Target, a galectin-4-like protein from the frog *Dendropsophus ebraccatus* (possibly one domain of it): MMAKNHKSDQQEKTSPEAAMTLYASKGPYEAIFAANFGVYQSVTIIGHIPEDSNGLTVNLIKSKTCEIYHHLRIRLDENRTVRNSYLNGSWGIENWDTPVTGFERGKDFMMEIKNEGAGVSVYGNGIFSFSFNHRKPFNEIDTVQLSGDCKFYSLQF
Starting binder, a 72-residue minibinder: EVILKIPAEYFDKNEPEIVKAKDKDGNILEIDIIIDDDGEVSYDTEPKKGDKLSATVTKSGDTVSVTIKKIQ

Co-folded model of the target and the binder:
Amino acid sequence: MMAKNHKSDQQEKTSPEAAMTLYASKGPYEAIFAANFGVYQSVTIIGHIPEDSNGLTVNLIKSKTCEIYHHLRIRLDENRTVRNSYLNGSWGIENWDTPVTGFERGKDFMMEIKNEGAGVSVYGNGIFSFSFNHRKPFNEIDTVQLSGDCKFYSLQF
Amino acid sequence: EVILKIPAEYFDKNEPEIVKAKDKDGNILEIDIIIDDDGEVSYDTEPKKGDKLSATVTKSGDTVSVTIKKIQ
């Protein structure tokens, strides 16, 4: 999806408006989007973390194969982020040593997952939280899947 | 087209669950989805002239799928 209506030099100055914003009164959500997850595009998730939450998970997936290109897990009970992949029928090497930043029990959150080209950067309420490199070319990512001990309000992509 | 999937267990039977979609051009779609006591899904998105988005709702096993398409 191009940010076309922005002729000329708009791509570098501001993020384009999301191609689709989805709201549902119940979660978790899974969305298969029409365009690839391109460089400098973001998936944005808005929700609420209860006081007793153990965390949440976001998967970036290729829907045809169910391969998980990015398995992004926030463990509030352990103060740890876990990043992995499920490619070619197996889990990869798990990254698990990054503390949680930008996500707090009892608060609303806006989670942004931005494709930087070499990997994704994740922000919580505008605060950088963690990153995870692409282990396979990102052009086949077409699905975002949400789960965990939180309430999801909306999904933008 | 965009496909939103929601677990069927999250629906309260016979109560409308609202799904809304907005695209980058400001086109808006709102769908009221009901699962009845027999597990059958129903929804009322009557296409009107000038609508730019349409939806089809299906239920397969434990999953409700909302397929949203741009009307040409």

Where does the binder sit? Its first two strands and the loop between them line up against two target strands, M20 to Y23 and Y29 to F33, and the loop joining them, A24 to P28. Binder I3 and K5 pair backbone to backbone with target I32 and E30; binder I18, K20, K22 and K24 do the same with target S25, Y23, T21 and A19. Among the side chains, binder V2 and L4 lie on target M20, L22 and F157, while binder D12 and E17 face target K26 and S25.

Structures and outcomes alike are computed by a model that judges predicted interfaces; nothing here has been measured. Each step is compared with the incumbent, the best design so far.

## Step 1: E1K/I3V/I18R/D25S

Does E1K/I3V/I18R/D25S disrupt the binder's association with the target? Yes, the model predicts weaker association, so the incumbent stays. At position 3 the backbone pairing with target I32 survives, but the side chain's packing there goes, perhaps because valine is smaller than isoleucine. R18 keeps only one of I18's two backbone H-bonds with target S25. Position 1 merely grazes the target before and after, and position 25 has no steady contact. The four swaps can't be separated.

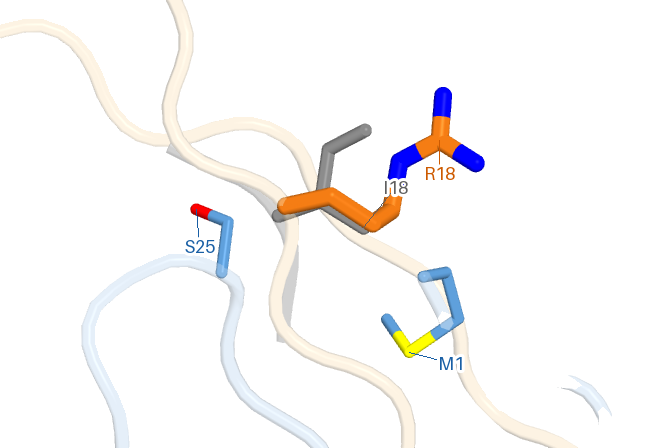
Close-up of I18R, with the old side chain gray, the new one orange, and target residues M1 and S25 blue. Throughout, dashed lines are the polar contacts of just the one model drawn; the description keeps to bonds found in a majority of the models.

## Step 2: V19I

In which direction does V19I push binding? Upward, by prediction, and I19 is carried forward. Do the contacts say why? Not really. V19 sits against target A24; I19 only brushes A24 and Y23, and neighboring I18 loses its backbone H-bonds with target S25. The gain belongs to this one swap, but its cause stays open.

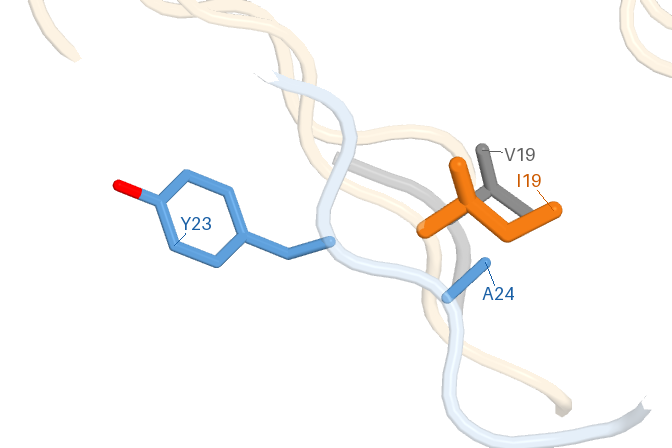
Close-up of V19I beside target residues Y23 and A24.

## Step 3: E1R/K20Q/K22M/K24R

Would you order the E1R/K20Q/K22M/K24R variant over the incumbent? The prediction says no: binding is expected to be much worse, and the swaps are dropped. In the incumbent, these four residues pair through their backbones with target A34, Y23, T21 and A19, and K20 also lies against Y23. With all four changed, the model can't place the binder reliably, so there are no new contacts to read and no single swap to blame.

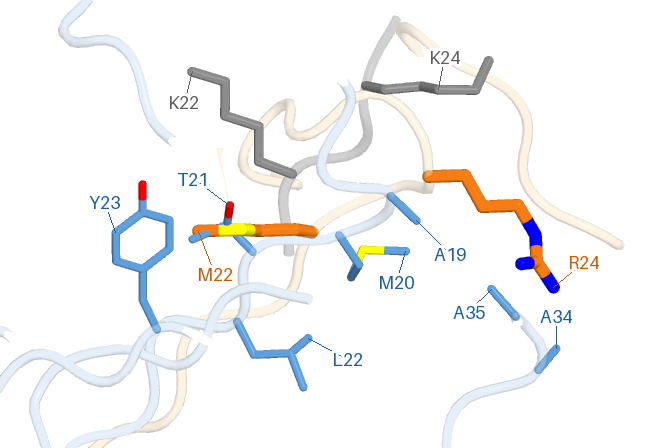
Close-up of K24R and K22M, the variant laid onto the earlier design's pose, with target residues A19 to Y23, A34 and A35.

## Step 4: V2I/I6L/Y10V/E17G

Does V2I/I6L/Y10V/E17G disrupt association? Yes, severely, according to the model, and the incumbent stands. The binder settles in a different pose. Position 2 leaves target M20 and F157 for a light touch on F33, N36 and D142. L6 keeps Y29 and adds L146, while V10 trades G27 and P28 for F152. E17 had an H-bond to target S25 and rested on K26; G17 reaches neither, as glycine has no side chain to offer. Which swap moved the pose is unknown.

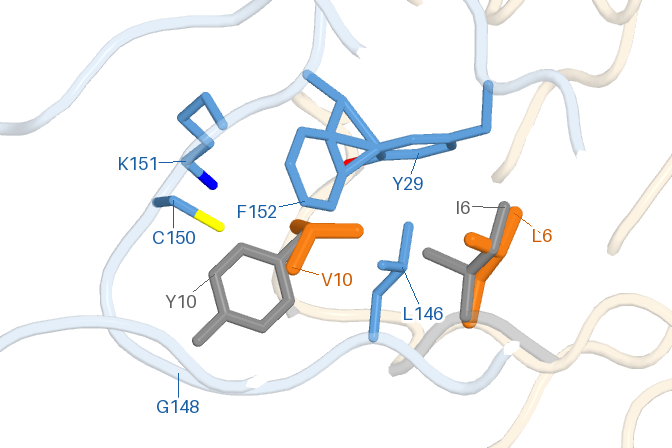
Close-up of Y10V and I6L, the old binder laid onto the new pose, with target residues Y29, L146, G148 and C150 to F152.

## Step 5: E17F

In which direction does E17F push binding? Sharply downward in the model's estimate, so E17 stays. This time one swap carries the whole effect. F17 still covers target K26 and adds A24, but the H-bond to S25 is gone. Binder I18 regains its backbone H-bonds with S25, and L4 shifts from target L22 to A31. The likely problem is that phenylalanine has no charge or polar group to offer S25 and the positive K26.

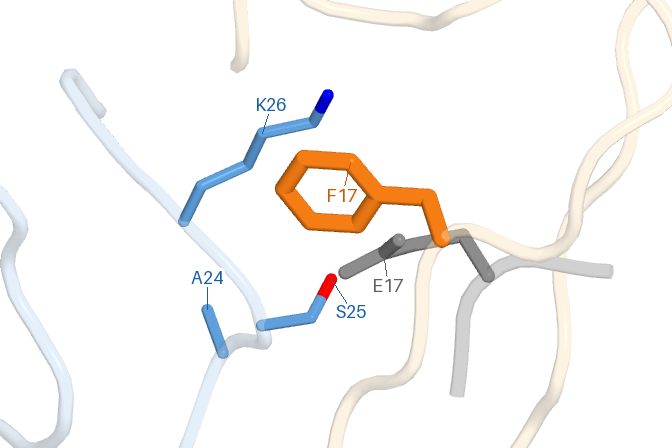
Close-up of E17F beside target residues A24, S25 and K26.

## Step 6: D12N/K22I

Is the D12N/K22I variant a better order than the incumbent? No, it is predicted to bind worse, and neither swap is kept. D12 forms a salt bridge with target K26; N12 just skims it, as expected of a neutral side chain. Meanwhile I22 keeps the backbone pairing with target T21 and gains packing against Y23, and I19 settles on A24. The added greasy contact doesn't rescue the pair, though the two effects can't be split.

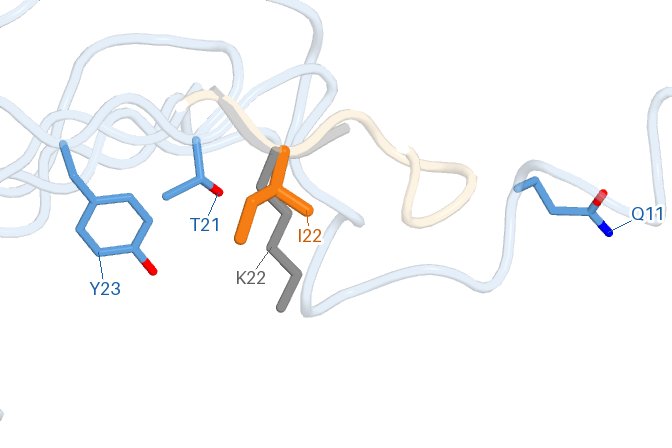
Close-up of K22I beside target residues Q11, T21 and Y23.

## Step 7: K5H

Does K5H disrupt association? Yes, strongly, by the model's reckoning, and K5 remains. Yet look at the contacts: H5 keeps both the backbone pairing with target E30 and the packing against it, and I19 even gains A24. What changed, then? Lysine carries a full positive charge near the negative E30, while histidine is mostly neutral at ordinary pH. That may be the cost, though the contacts don't show it directly.

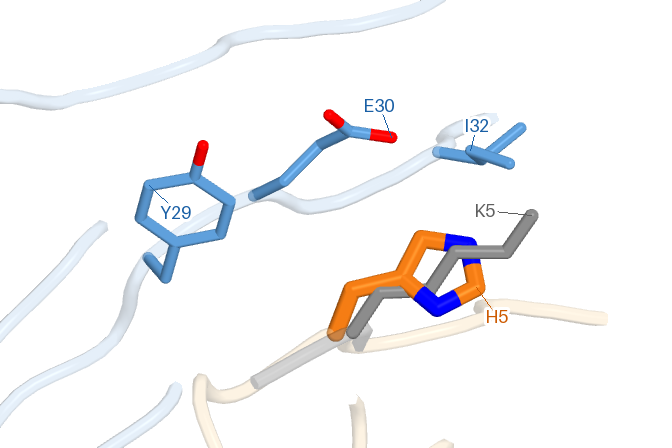
Close-up of K5H beside target residues Y29, E30 and I32.

## Step 8: V2L/D12E/K22L/D23E

In which direction does V2L/D12E/K22L/D23E push binding? Far downward, the model predicts, and the incumbent holds. Before the change, V2 lies on target M20 and F157, D12 bridges to K26, K22 pairs by backbone with T21, and D23 rests on M20. Afterward no trustworthy placement emerges. Two of the swaps, D12E and D23E, even preserve charge while adding length, but the set gives no way to tell harmless from harmful.

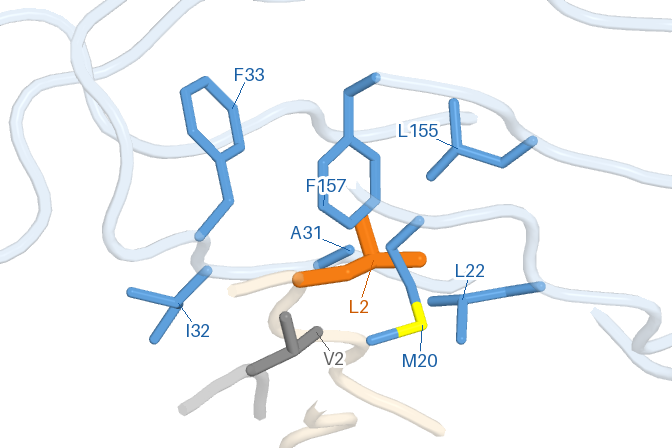
Close-up of V2L, the variant laid onto the earlier design's pose, with target residues M20, L22, A31 to F33, L155 and F157.

## Step 9: L4F/K20R/D23E/I68P

Should the L4F/K20R/D23E/I68P variant be ordered ahead of the incumbent? No; its predicted binding is much worse. The incumbent's L4 nestles against target L22 and Y29, K20 pairs with and covers Y23, D23 sits on M20, and I68, out on strand 6, lightly meets M20 and L22. The variant's pose is too uncertain to compare. Proline is generally awkward inside a strand, so I68P is a suspect, but nothing isolates it.

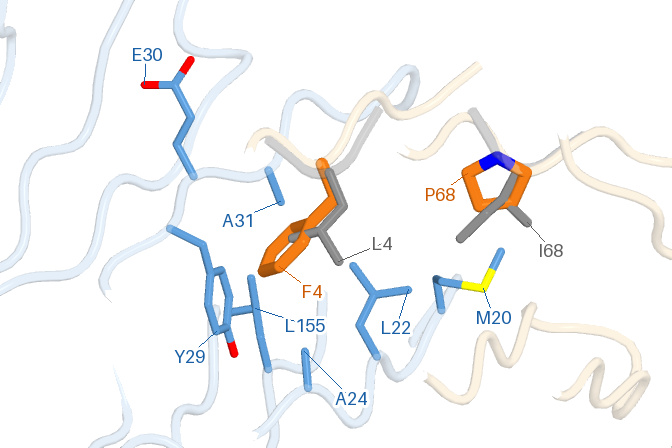
Close-up of L4F and I68P, the variant laid onto the earlier design's pose, with target residues M20, L22, A24, Y29 to A31 and L155.

## Step 10: E1L/L4G/P7Y/K20F

Does E1L/L4G/P7Y/K20F disrupt association? Yes, and heavily, in the model's view; all four swaps are discarded. At stake are E1's backbone pairing with target A34, L4's cover over L22 and Y29, P7's faint touch on P28, and K20's pairing and packing at Y23. L4G removes a greasy side chain from a greasy spot, which probably doesn't help. With no dependable pose, that remains a guess about one of four.

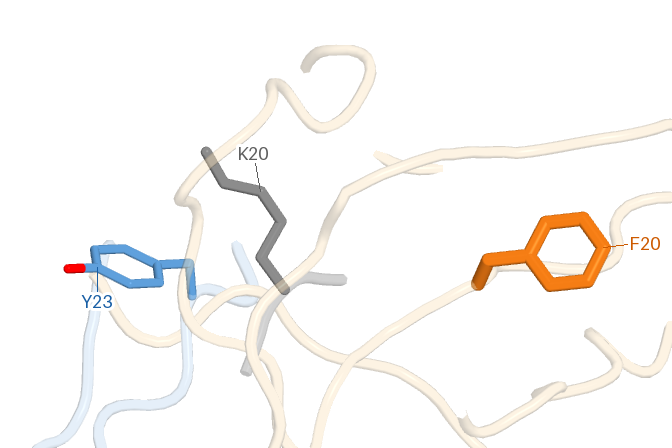
Close-up of K20F, the variant laid onto the earlier design's pose, with target residue Y23.

## Step 11: E1D/E17L/D23S/L53W

In which direction does E1D/E17L/D23S/L53W push binding? Steeply downward, by prediction, so the incumbent is unchanged. E1 pairs by backbone with target A34, E17 serves S25 and K26, D23 leans on M20, and L53 on strand 5 brushes M20. The variant's interface can't be modelled with confidence. E17L again takes a negative charge away from near K26, a plausible contributor, but three other swaps came with it.

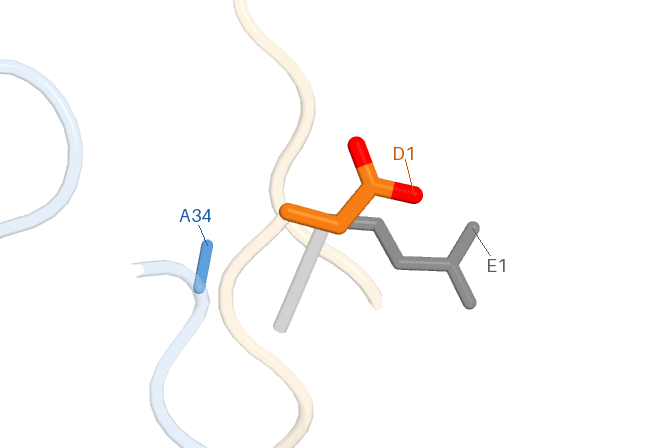
Close-up of E1D beside target residue A34.

## Step 12: K20L

Would the K20L variant be a better order than the incumbent? No, it is predicted to bind worse, and K20 stays. Here is a single swap whose listed contacts don't move: L20 still pairs by backbone with target Y23 and still lies against it. The contacts therefore don't explain the drop. Leucine does give up lysine's charge, which may matter, though no charged partner appears.

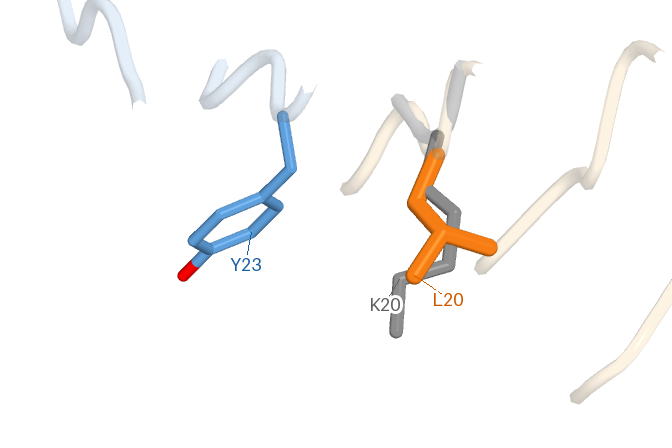
Close-up of K20L beside target residue Y23.

## Step 13: I6F/I35V

Does I6F/I35V disrupt association? No, the model has it promoted, and by a large margin, so both swaps join the incumbent. F6 stays on target Y29, where a larger, aromatic side chain plausibly suits an aromatic neighbor. Position 35 touches nothing on the target. Elsewhere, L4 adds A31, and Y10 gains two H-bonds: its side chain to the backbone of target S25, its own backbone to K26. In exchange, Y10 leaves P28 and E17 loses its packing on K26. I6F looks the likelier source, but it wasn't tried alone.

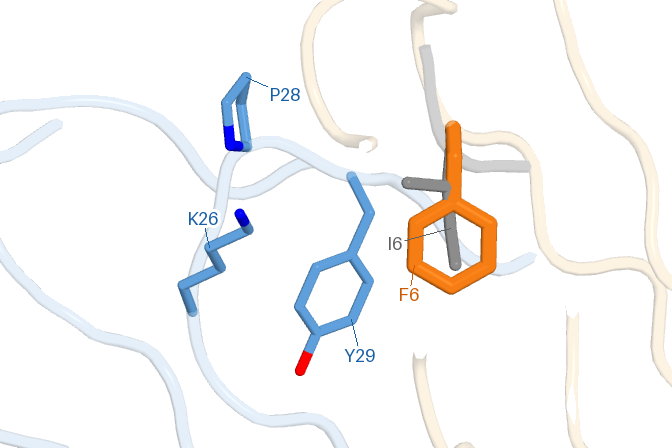
Close-up of I6F beside target residues K26, P28 and Y29.

## Step 14: L4M/K22E/D44T/K48L

In which direction does L4M/K22E/D44T/K48L push binding? Upward, the model predicts, and all four swaps are carried forward. M4 keeps target L22 and Y29 but drops A31. E22 retains the backbone pairing with T21 and adds an H-bond to Y23, the clearest gain and a reasonable candidate for the improvement. Positions 44 and 48 don't touch the target, and D12's salt bridge with K26 disappears. Credit still belongs to the set.

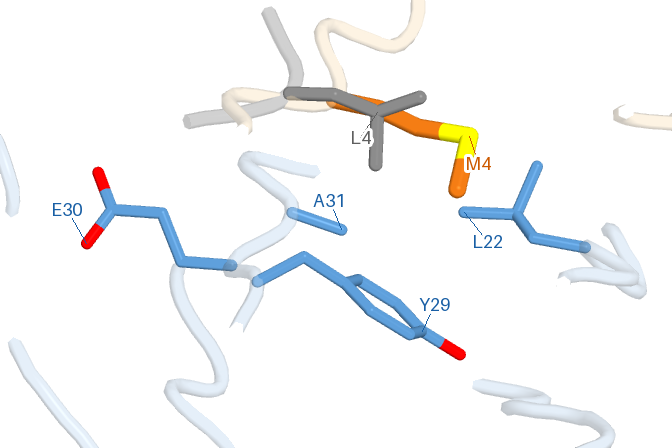
Close-up of L4M beside target residues L22, Y29, E30 and A31.

## Step 15: P7S/E22V

Is the P7S/E22V variant worth ordering over the incumbent? No, predicted binding drops, and both swaps are left behind. S7 loses P7's contact with target P28. V22 keeps the T21 pairing and lies against Y23, but being nonpolar it can't replace E22's H-bond there. Y10 also loses its H-bonds to S25 and K26. F6 reaching A24, Y10 returning to P28 and D12 bridging to K26 again don't make up for it.

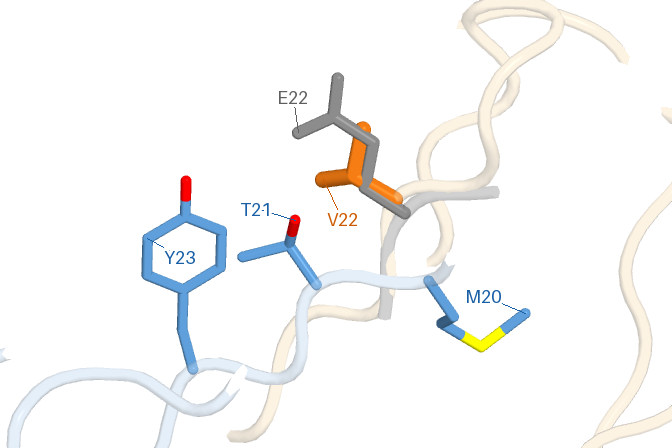
Close-up of E22V beside target residues M20, T21 and Y23.

## Step 16: Y10T

Does Y10T disrupt association? Yes, the model expects weaker binding, and Y10 stays. T10 keeps only its packing on target K26; both H-bonds, to S25 and K26, and the contact with G27 are lost. Threonine's smaller, non-aromatic side chain probably covers this loop less well. Binder I19 and K24 also let go of target A24 and E17. New contacts from F6 to A24, and from D12 and E17 to K26, don't offset the loss.

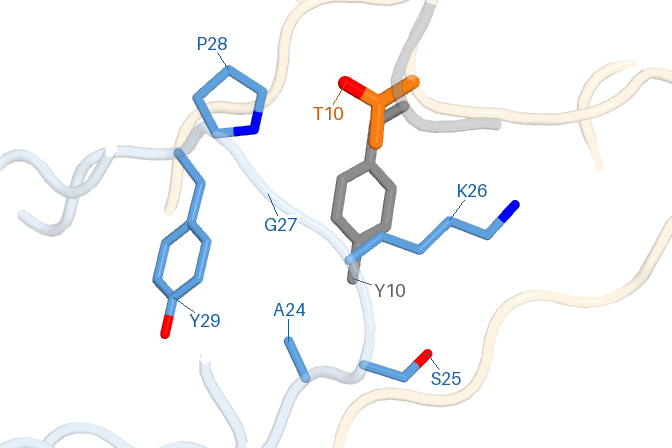
Close-up of Y10T beside target residues A24 to Y29.

## Step 17: Y10T/E22K

In which direction does Y10T/E22K push binding? Downward from the incumbent, by prediction, so neither swap is kept. T10 now only skims target K26, G27 and P28, without Y10's H-bonds. K22, the starting residue restored, pairs with T21 but lacks E22's H-bond to Y23. F6, D12 and E17 pick up the same contacts as with Y10T alone, and I19 again loses A24. Since Y10T lowers the prediction by itself, E22K's share is unclear.

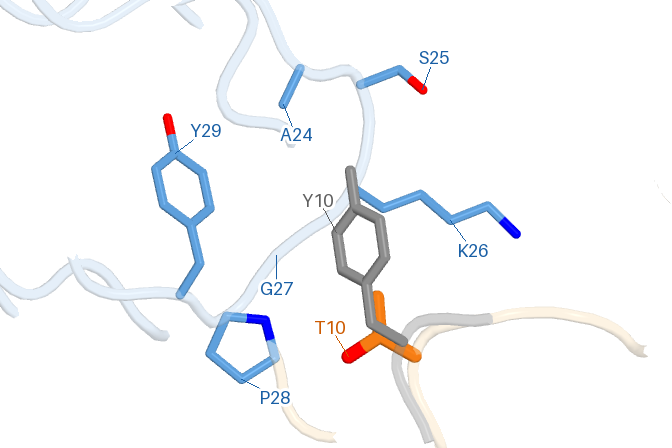
Close-up of Y10T, in the variant that also carries E22K, beside target residues A24 to Y29.

## What the site asks for

The best design overall is the incumbent from step 14, predicted to bind far better than the start. It carries V19I, I6F, I35V, L4M, K22E, D44T and K48L: EVIMKFPAEYFDKNEPEIIKAEDKDGNILEIDIIVDDDGEVSYTTEPLKGDKLSATVTKSGDTVSVTIKKIQ

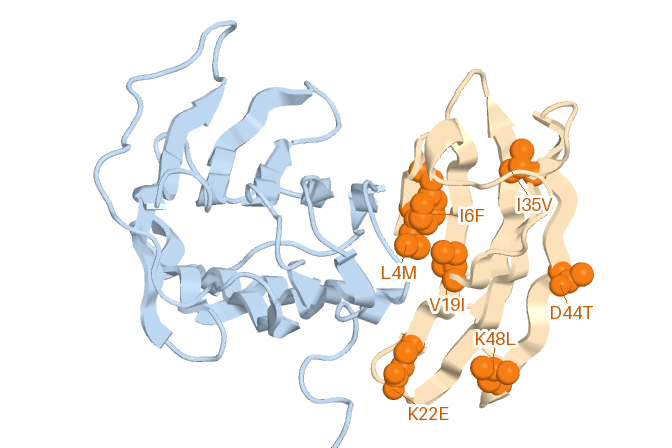
The whole final complex, target pale blue and binder pale orange, with the side chains that differ from the start as orange spheres.

So what does this target want? The predictions favor two binder strands paired by backbone with the target's edges, and side chains matched to each stretch. Along the first strand, they favor greasy residues at 4 and 6: leucine or methionine over target L22 and Y29, and phenylalanine against Y29. They favor lysine at 5, by E30; histidine alone costs a great deal.

Around the K26 loop, they favor tyrosine at 10 and glutamate at 17. Threonine at 10 hurts alone, as does phenylalanine at 17; other replacements there failed only within sets. The D12 salt bridge seems less decisive, since the best design lacks it.

On the second strand, isoleucine at 19 beats valine, and lysine at 20 beats leucine, for reasons the contacts leave open. Glutamate at 22 looks best for its H-bond to Y23, though it was never tested alone.

What should be avoided? Above all, losing the acid at 17, the lysine at 5 or the tyrosine at 10. Be wary, too, of changing several contact residues at once: most such sets lost the predicted pose, although one brought an improvement.